The target was a STAS/SEC14 domain-containing protein from Tamlana.

Target sequence: MNIHTQNRPEWKYHLNTEYIYIDFSGLNSDKDILNQIEMAVAMGLERPDKSVRALVHFKGARTNPGTTRQMAILGKMVQPKIKKSVLVGSSDFLSLLVKVYTSQTGSKIKFFTDMSVALEYLTSN

Starting antibody Fv, numbered sequentially along each chain: VH: QVQLVQSGAEVKKPGASVKVSCKASGYNFTLDLAHWVRQAPGQGLEWVGWIVPYTGDTFYAQKFRGRVTMTRDTSISTAYMELSRLRSDDTAVYYCARLRTFLFSRLTPDAPWGRGTLVTVSS VL: QAVLTQPPSVSGAPGQRVTISCTGSSSKIGDDNDIHWYQQLPGTAPKLLIYENNKRASGVPDRFSGSKSGTSASLAITGLQAEDEADYYCQSYEYSLDIVVFGGGTQLTVL

Co-folded model of the target and the binder:
Amino acid sequence: MNIHTQNRPEWKYHLNTEYIYIDFSGLNSDKDILNQIEMAVAMGLERPDKSVRALVHFKGARTNPGTTRQMAILGKMVQPKIKKSVLVGSSDFLSLLVKVYTSQTGSKIKFFTDMSVALEYLTSN
Amino acid sequence: QVQLVQSGAEVKKPGASVKVSCKASGYNFTLDLAHWVRQAPGQGLEWVGWIVPYTGDTFYAQKFRGRVTMTRDTSISTAYMELSRLRSDDTAVYYCARLRTFLFSRLTPDAPWGRGTLVTVSS
Amino acid sequence: QAVLTQPPSVSGAPGQRVTISCTGSSSKIGDDNDIHWYQQLPGTAPKLLIYENNKRASGVPDRFSGSKSGTSASLAITGLQAEDEADYYCQSYEYSLDIVVFGGGTQLTVL
Repeated sequence: MNIHTQNRPEWKYHLNTEYIYIDFSGLNSDKDILNQIEMAVAMGLERPDKSVRALVHFKGARTNPGTTRQMAILGKMVQPKIKKSVLVGSSDFLSLLVKVYTSQTGSKIKFFTDMSVALEYLTSN
Repeated sequence: QVQLVQSGAEVKKPGASVKVSCKASGYNFTLDLAHWVRQAPGQGLEWVGWIVPYTGDTFYAQKFRGRVTMTRDTSISTAYMELSRLRSDDTAVYYCARLRTFLFSRLTPDAPWGRGTLVTVSS
Repeated sequence: QAVLTQPPSVSGAPGQRVTISCTGSSSKIGDDNDIHWYQQLPGTAPKLLIYENNKRASGVPDRFSGSKSGTSASLAITGLQAEDEADYYCQSYEYSLDIVVFGGGTQLTVL
């Protein structure tokens, strides 16, 4: 399956505030998951320190424990660029994934189950 | 042009340590893994580990854990591998390389290797 | 710790076609694992030959090709030439253990 059938990471605006939208929905392979986060990290690394707002959408996607460390390595690389970040998902497993990720990266990513609430938090000061 | 320039050959006695350097140029050293691979005389390639230059994070093959330390100096785009408590079977050519793995490998098809550093361990 | 299996040697006459196999478990050679091939001429460092299963590195002649199917990958060399005499290695990345995996290597002899 070619990844061009998936939403690539993209810069978006909400109420004149820029954020990067990173959608993992439907991704079930290590290669696709790591490729998505690699693209997003590359985009974030091009920005000034503490300027990036990130919205991660992880609904309907699956990962395995083997990819968690690699995701954390990539996430750790981008942390100096992050101003604010949120994760939107729908399960207790995803909440556990956030806990592992934050412990390994120092990320202050906040978990939500509602996209509108997450976006309002992300774009506030 | 991407280049990896390694330090010169070393002769060591058993029990000593060796530190090999690898200076990178032609790419953003901080954004890609630096790998170390060794090859004993007449033998195949054996992966030793990698380092993420930006963060300093390392991951070592199980065989070398406890004896290998990988570091880097990003100000001079140089990776280092130190191997301690040397034995005669550590005699090998040690290569630094950019290998095809997960991190950023899709964006850069280059996979340059250094020319290798011969480490000889003998009494 | 050679985790990918290659034949220890293959041979062929000039002008012939030879293939070198690389086999492993699905965790090493599955749908998601790309296989890369390296050529090592005597006394030199390995050089990337094929990446991402079937893409030729810069400067590699058309007579070199790669493929992957199931848990097996293959390097093919057509129009075999004397300078093709070298050692050949396949390489993958094992996601479950975060390790780089090399095949044991194949010595190609040109008769």

All structures and effects described here came from comparing computed predictions, and none was measured.

The first variant carried heavy-chain F59Y, in CDR-H2, where Phe59 rested against target Arg69. Computed binding was essentially unchanged, and the starting design remained the parent sequence. Tyrosine made the same contact, suggesting that the added hydroxyl contributed little.

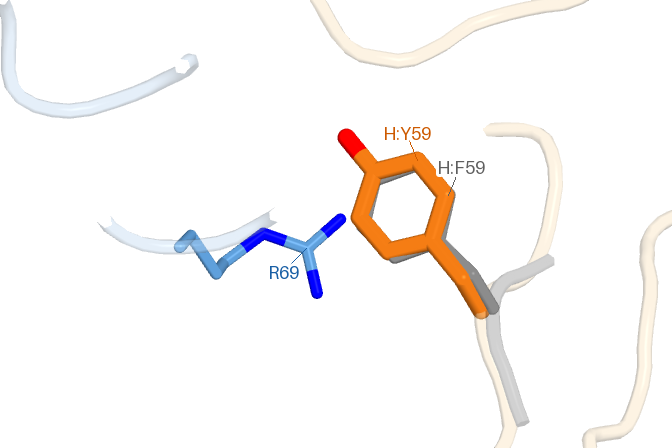
Heavy-chain F59Y beside target Arg69, with the old side chain in gray, the new one in orange and the target residue in blue. Only one of the repeated predictions is pictured each time, with dashes for its possible hydrogen bonds; the discussion ignores those that don't recur across predictions.

Heavy-chain Y54P was paired with light-chain D34N. Heavy-chain Tyr54 had touched target Met77, and light-chain Asp34 had formed a salt bridge with target Lys31. The calculation strongly disfavored the pair, and the antibody could not be placed reliably on the target. Proline removed an aromatic ring and may have distorted CDR-H2, while asparagine removed a complementary charge; either could have been responsible.

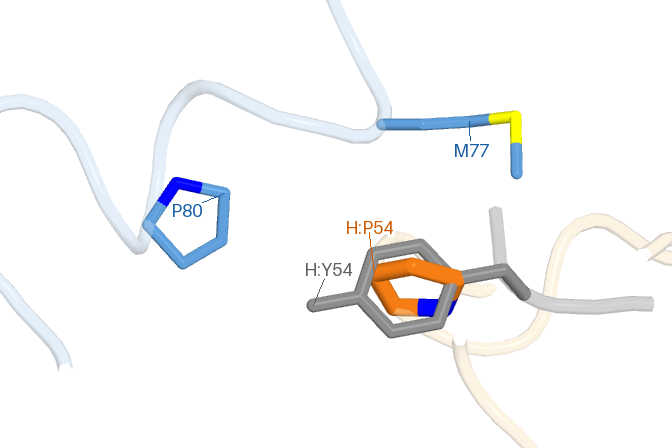
Heavy-chain Y54P with target Met77 and Pro80.

Heavy-chain F102W enlarged a CDR-H3 ring that lay against target Leu34, Gln70 and Leu74. The mutation was predicted to strengthen binding and entered the parent sequence. Tryptophan kept the contacts with target Gln70 and Leu74 and exchanged Leu34 for Ile73, while heavy-chain Arg106 gained a salt bridge to target Glu38. The broader indole probably covered this largely nonpolar helical surface more fully.

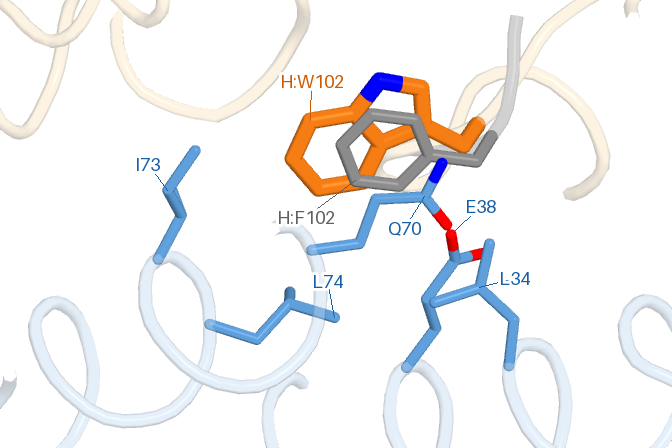
Heavy-chain F102W among target Leu34, Glu38, Gln70, Ile73 and Leu74.

In the same loop, heavy-chain F104L replaced a residue that contacted target Glu38, Ala42, Leu74 and Met77 and hydrogen-bonded to Glu38 through its backbone. The predicted effect was neutral, and phenylalanine was retained. Leucine preserved the backbone bond but lost the packing, which suggested that the ring's contacts were dispensable in this parent sequence.

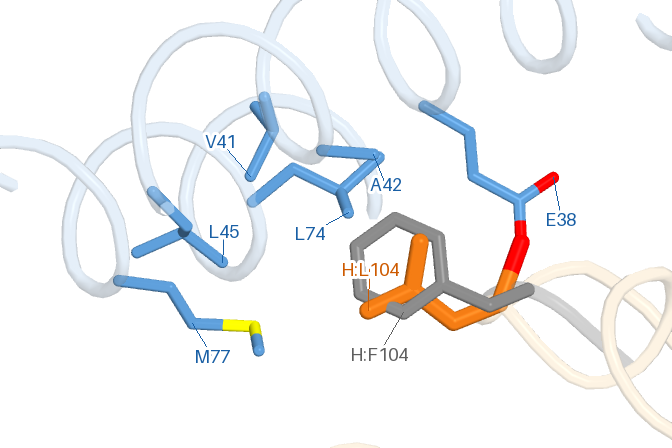
Heavy-chain F104L with target Glu38, Val41, Ala42, Leu45, Leu74 and Met77.

The next variant combined heavy-chain D57Y with light-chain Y95F. Heavy-chain Asp57 had touched target Ile73 and formed a salt bridge with Lys76; light-chain Tyr95 had lain against target Asp30, Lys31 and Leu34. Computed binding went down sharply, and no dependable model of the complex emerged. Loss of the salt bridge was a plausible cause, although it could not be separated from loss of the light-chain hydroxyl.

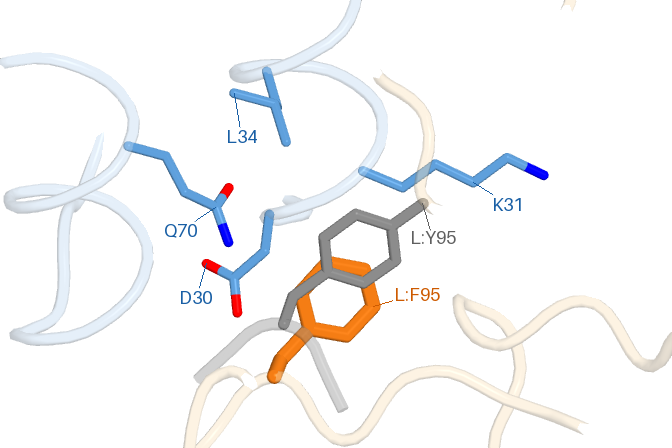
Light-chain Y95F near target Asp30, Lys31, Leu34 and Gln70, with the variant laid onto the parent sequence's pose.

Heavy-chain Y54R and T55H changed adjacent CDR-H2 residues, which had contacted target Met77 and Lys76, respectively. Together they were computed to be unfavorable. Heavy-chain Arg54 reached target Leu45 as well as Met77, and the histidine touched target Lys76 and Met77 while hydrogen-bonding to the backbone of Ile73. However, heavy-chain Val52 and Asp57 lost contact with target Ile73, and heavy-chain Phe59 with target Arg69. The new interactions apparently came at the expense of the rest of the loop's fit.

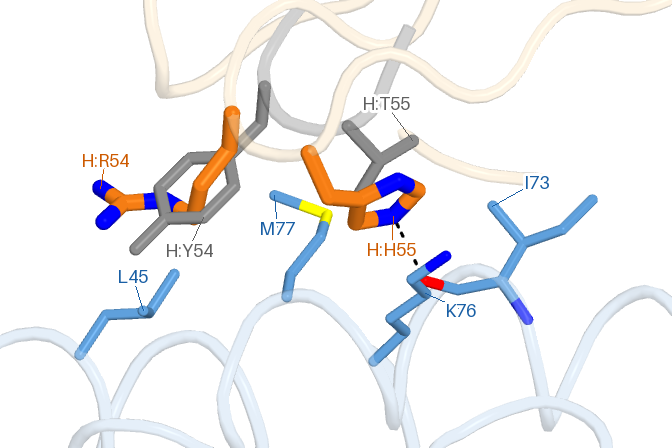
Heavy-chain Y54R and T55H with target Leu45, Ile73, Lys76 and Met77.

Heavy-chain W102N put a small polar amide in place of the indole that covered target Gln70, Ile73 and Leu74. The predicted effect was negative, so tryptophan stayed. Asparagine only grazed target Leu34 and Glu38, and CDR-H2 lost contacts with target Ile73 and Arg69, although light-chain Tyr93 gained packing against target Gln70. A large ring here probably both buried nonpolar surface and helped seat the neighboring loop.

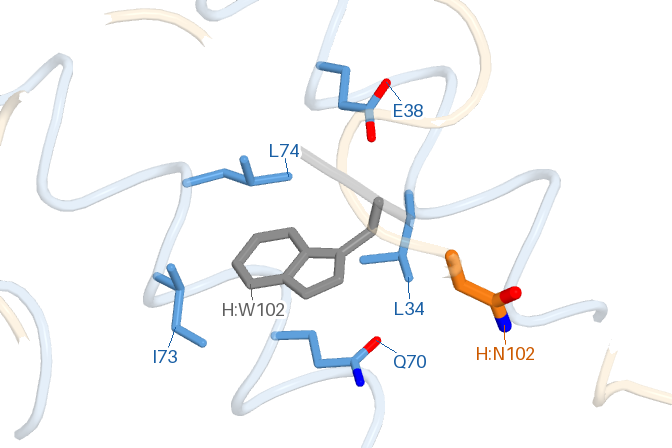
Heavy-chain W102N among target Leu34, Glu38, Gln70, Ile73 and Leu74.

Heavy-chain T55W was tested alone, at a position where threonine leaned on target Lys76. It was predicted to weaken binding greatly. The bound arrangement was too uncertain for contacts to be read, but a reasonable inference was that the indole was too bulky for this part of CDR-H2.

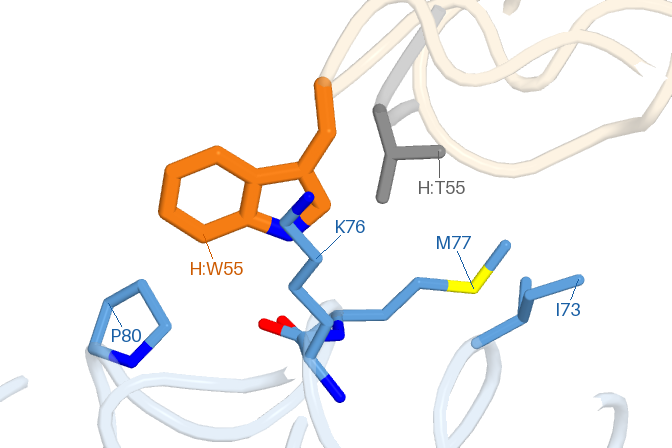
Heavy-chain T55W with target Ile73, Lys76, Met77 and Pro80.

With heavy-chain D57W, an aromatic side chain replaced the aspartate that touched target Ile73 and paired with Lys76. This variant was strongly disfavored by the calculation. Tryptophan spread over target Ala72, Ile73, Lys76 and Gln104, and light-chain Asp32 gained a hydrogen bond to target Ser29, but the salt bridge was gone. Wider packing seemed a poor substitute for a negative charge beside the lysine.

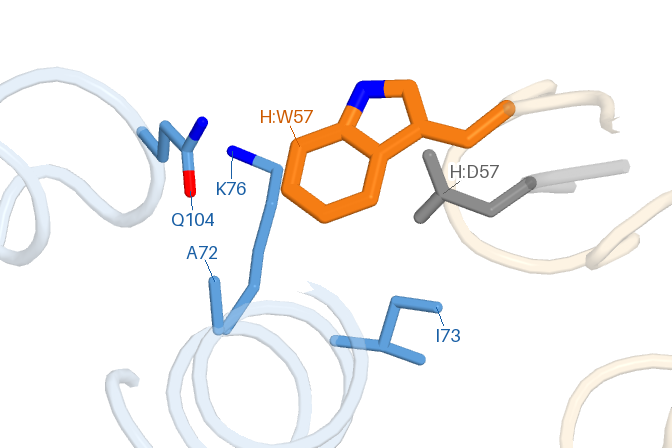
Heavy-chain D57W with target Ala72, Ile73, Lys76 and Gln104.

Another variant joined heavy-chain T55Q to light-chain Y95F. The threonine had contacted target Lys76, and the tyrosine target Asp30, Lys31 and Leu34. The predicted effect was strongly negative. Phenylalanine kept the tyrosine's contacts, whereas glutamine traded target Lys76 for a hydrogen bond to the backbone of Ile73. Light-chain Asp32 gained a bond to target Ser29, but heavy-chain Asp57 left target Ile73 and heavy-chain Phe104 lost its backbone bond to target Glu38. The longer glutamine may have shifted the heavy-chain loops, though neither mutation was tested alone.

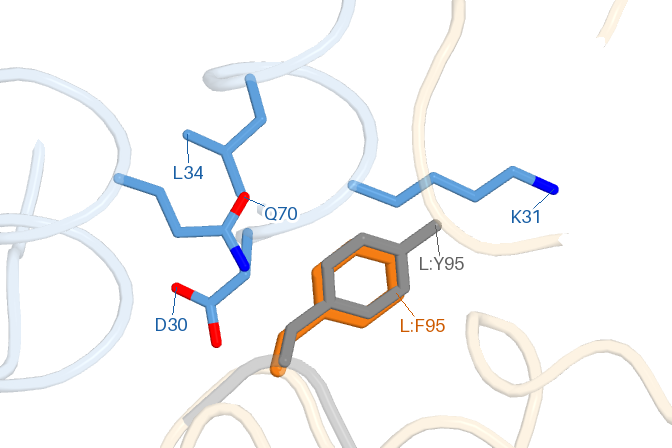
Light-chain Y95F with target Asp30, Lys31, Leu34 and Gln70.

Heavy-chain D57V exchanged the aspartate beside target Ile73 and Lys76 for a nonpolar residue of similar size. Computed binding fell steeply, and the prediction settled on no clear binding mode. Since valine, like tryptophan, fared badly, the missing charge was a likelier explanation than bulk alone.

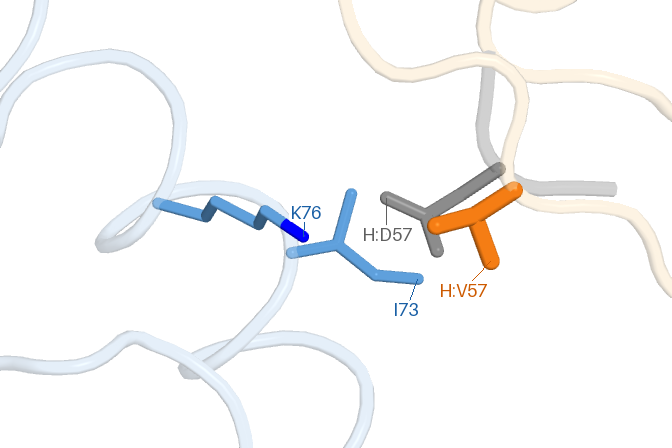
Heavy-chain D57V beside target Ile73 and Lys76.

Heavy-chain T55R introduced a long, positively charged side chain where threonine met target Lys76. It was computed to be highly unfavorable and gave no trustworthy bound structure. Repulsion from the lysine may have contributed, but size was the common thread: histidine, tryptophan, glutamine and arginine were all larger than the threonine they replaced.

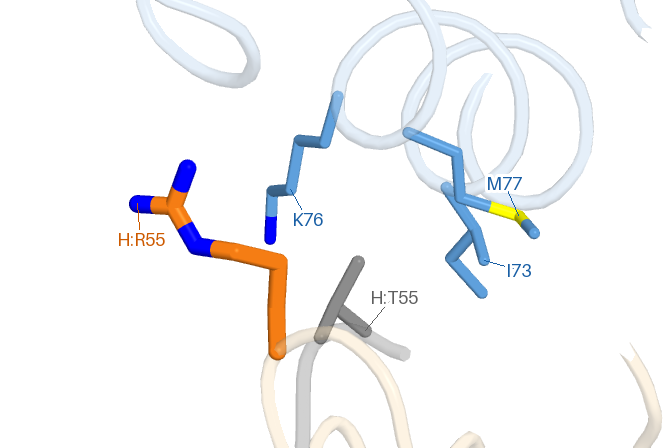
Heavy-chain T55R with target Ile73, Lys76 and Met77.

Heavy-chain Y54F and light-chain Y93F each removed a hydroxyl. The heavy-chain tyrosine had rested on target Met77, and the light-chain tyrosine, in CDR-L3, had hydrogen-bonded to target Gln70. The calculation favored the pair, and both joined the parent sequence. Heavy-chain Phe54 stayed on target Met77, while light-chain Phe93 only brushed target Gln70. Light-chain Ser96 and Asp98 gained contacts with target Asn64 and Gly66, respectively, and heavy-chain Phe104 lost those with target Ala42 and Met77. CDR-L3 may have settled closer to the target, but neither mutation could be credited individually.

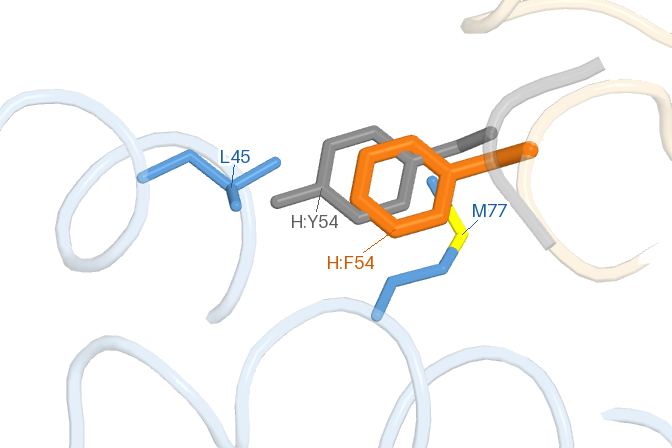
Heavy-chain Y54F with target Leu45 and Met77.

In CDR-H1, heavy-chain D32F replaced an aspartate that had no consistent contact with the target. Computed binding went up, and the mutation was carried forward. Phenylalanine made no lasting contact either, although heavy-chain Phe104 regained target Ala42. Direct contacts did not explain the gain; an indirect influence on the shape of CDR-H3 was one possibility.

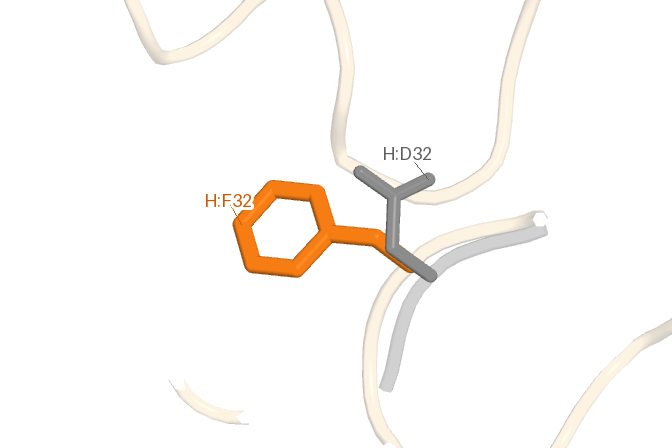
Heavy-chain D32F, with no target residue near enough to be drawn.

Heavy-chain F104M substituted a flexible side chain for the phenylalanine, which now touched target Glu38 and Ala42 and still made its backbone bond to Glu38. The mutation was predicted to weaken binding. Methionine kept these interactions, and the only contact lost was between light-chain Asp98 and target Gly66. The local contacts offered little explanation, particularly as leucine had been tolerated here in an earlier parent sequence.

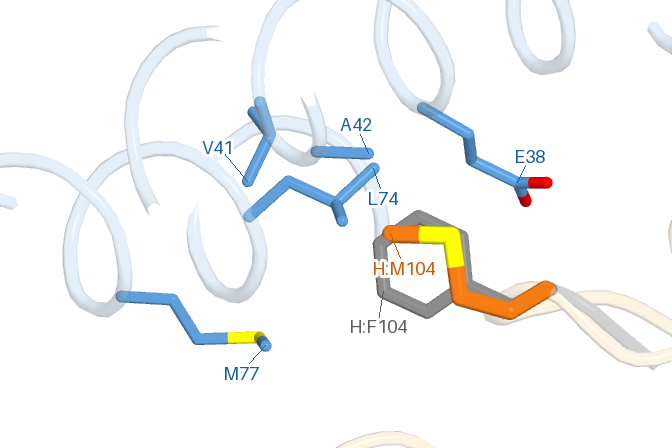
Heavy-chain F104M with target Glu38, Val41, Ala42, Leu74 and Met77.

Heavy-chain L103V and F104K were made together. Both original residues hydrogen-bonded to target Glu38 through their backbones, with the leucine lying against target Met77 and the phenylalanine against target Glu38 and Ala42. The combination was computed to be very unfavorable. Valine touched target Glu38, but both backbone bonds disappeared and the new lysine sat near the like charge of target Lys31. Heavy-chain Thr55 regained target Lys76, while heavy-chain Asp57 and Trp102 lost target Ile73 and light-chain Ser96 lost target Asn64. Lost anchoring and charge repulsion probably both contributed.

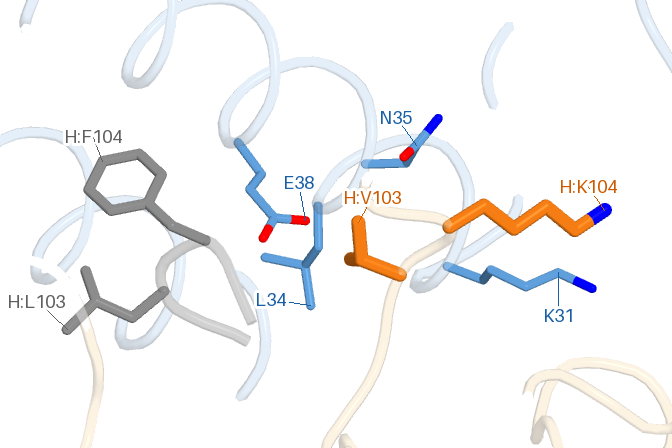
Heavy-chain L103V and F104K near target Lys31, Leu34, Asn35 and Glu38, with the earlier binder laid onto the new pose.

The best design overall carried heavy-chain D32F, Y54F and F102W with light-chain Y93F. The calculation strongly favored it over the starting design, and its interface was predicted with confidence.

Final sequence: VH: QVQLVQSGAEVKKPGASVKVSCKASGYNFTLFLAHWVRQAPGQGLEWVGWIVPFTGDTFYAQKFRGRVTMTRDTSISTAYMELSRLRSDDTAVYYCARLRTWLFSRLTPDAPWGRGTLVTVSS VL: QAVLTQPPSVSGAPGQRVTISCTGSSSKIGDDNDIHWYQQLPGTAPKLLIYENNKRASGVPDRFSGSKSGTSASLAITGLQAEDEADYYCQSFEYSLDIVVFGGGTQLTVL

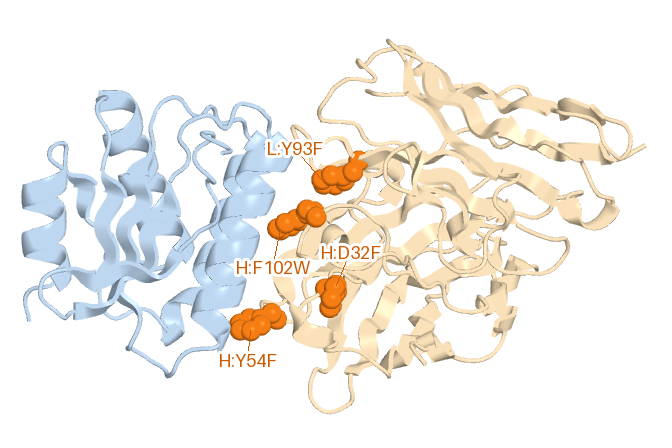
The whole final complex, with the target in pale blue, the binder in pale orange and the side chains that differ from the start as orange spheres.

Taken together, the predictions favored a binder that covered the nonpolar patch of target Ile73, Leu74 and Met77 with heavy-chain Trp50, Val52, Phe54, Trp102 and Leu103. At heavy-chain position 102, tryptophan was preferred to both phenylalanine and asparagine. The backbones of heavy-chain residues 103 and 104 held target Glu38, and no replacement tried at 104 improved on phenylalanine. Phenylalanine was also favored at heavy-chain 32, and jointly at heavy-chain 54 and light-chain 93.

Around that core, the favored models set acidic residues against the target's basic ones: heavy-chain Asp57 against target Lys76, light-chain Asp34 against target Lys31 and light-chain Asp98 against target Arg69. Only the first pairing was probed by single mutations. The predictions argued against removing the charge at heavy-chain 57 or enlarging heavy-chain Thr55 and, from paired mutations only, against proline or arginine at heavy-chain 54 and lysine at heavy-chain 104. They favored keeping the Lys76 salt bridge and the fit of the loops over extra contacts that disturbed either.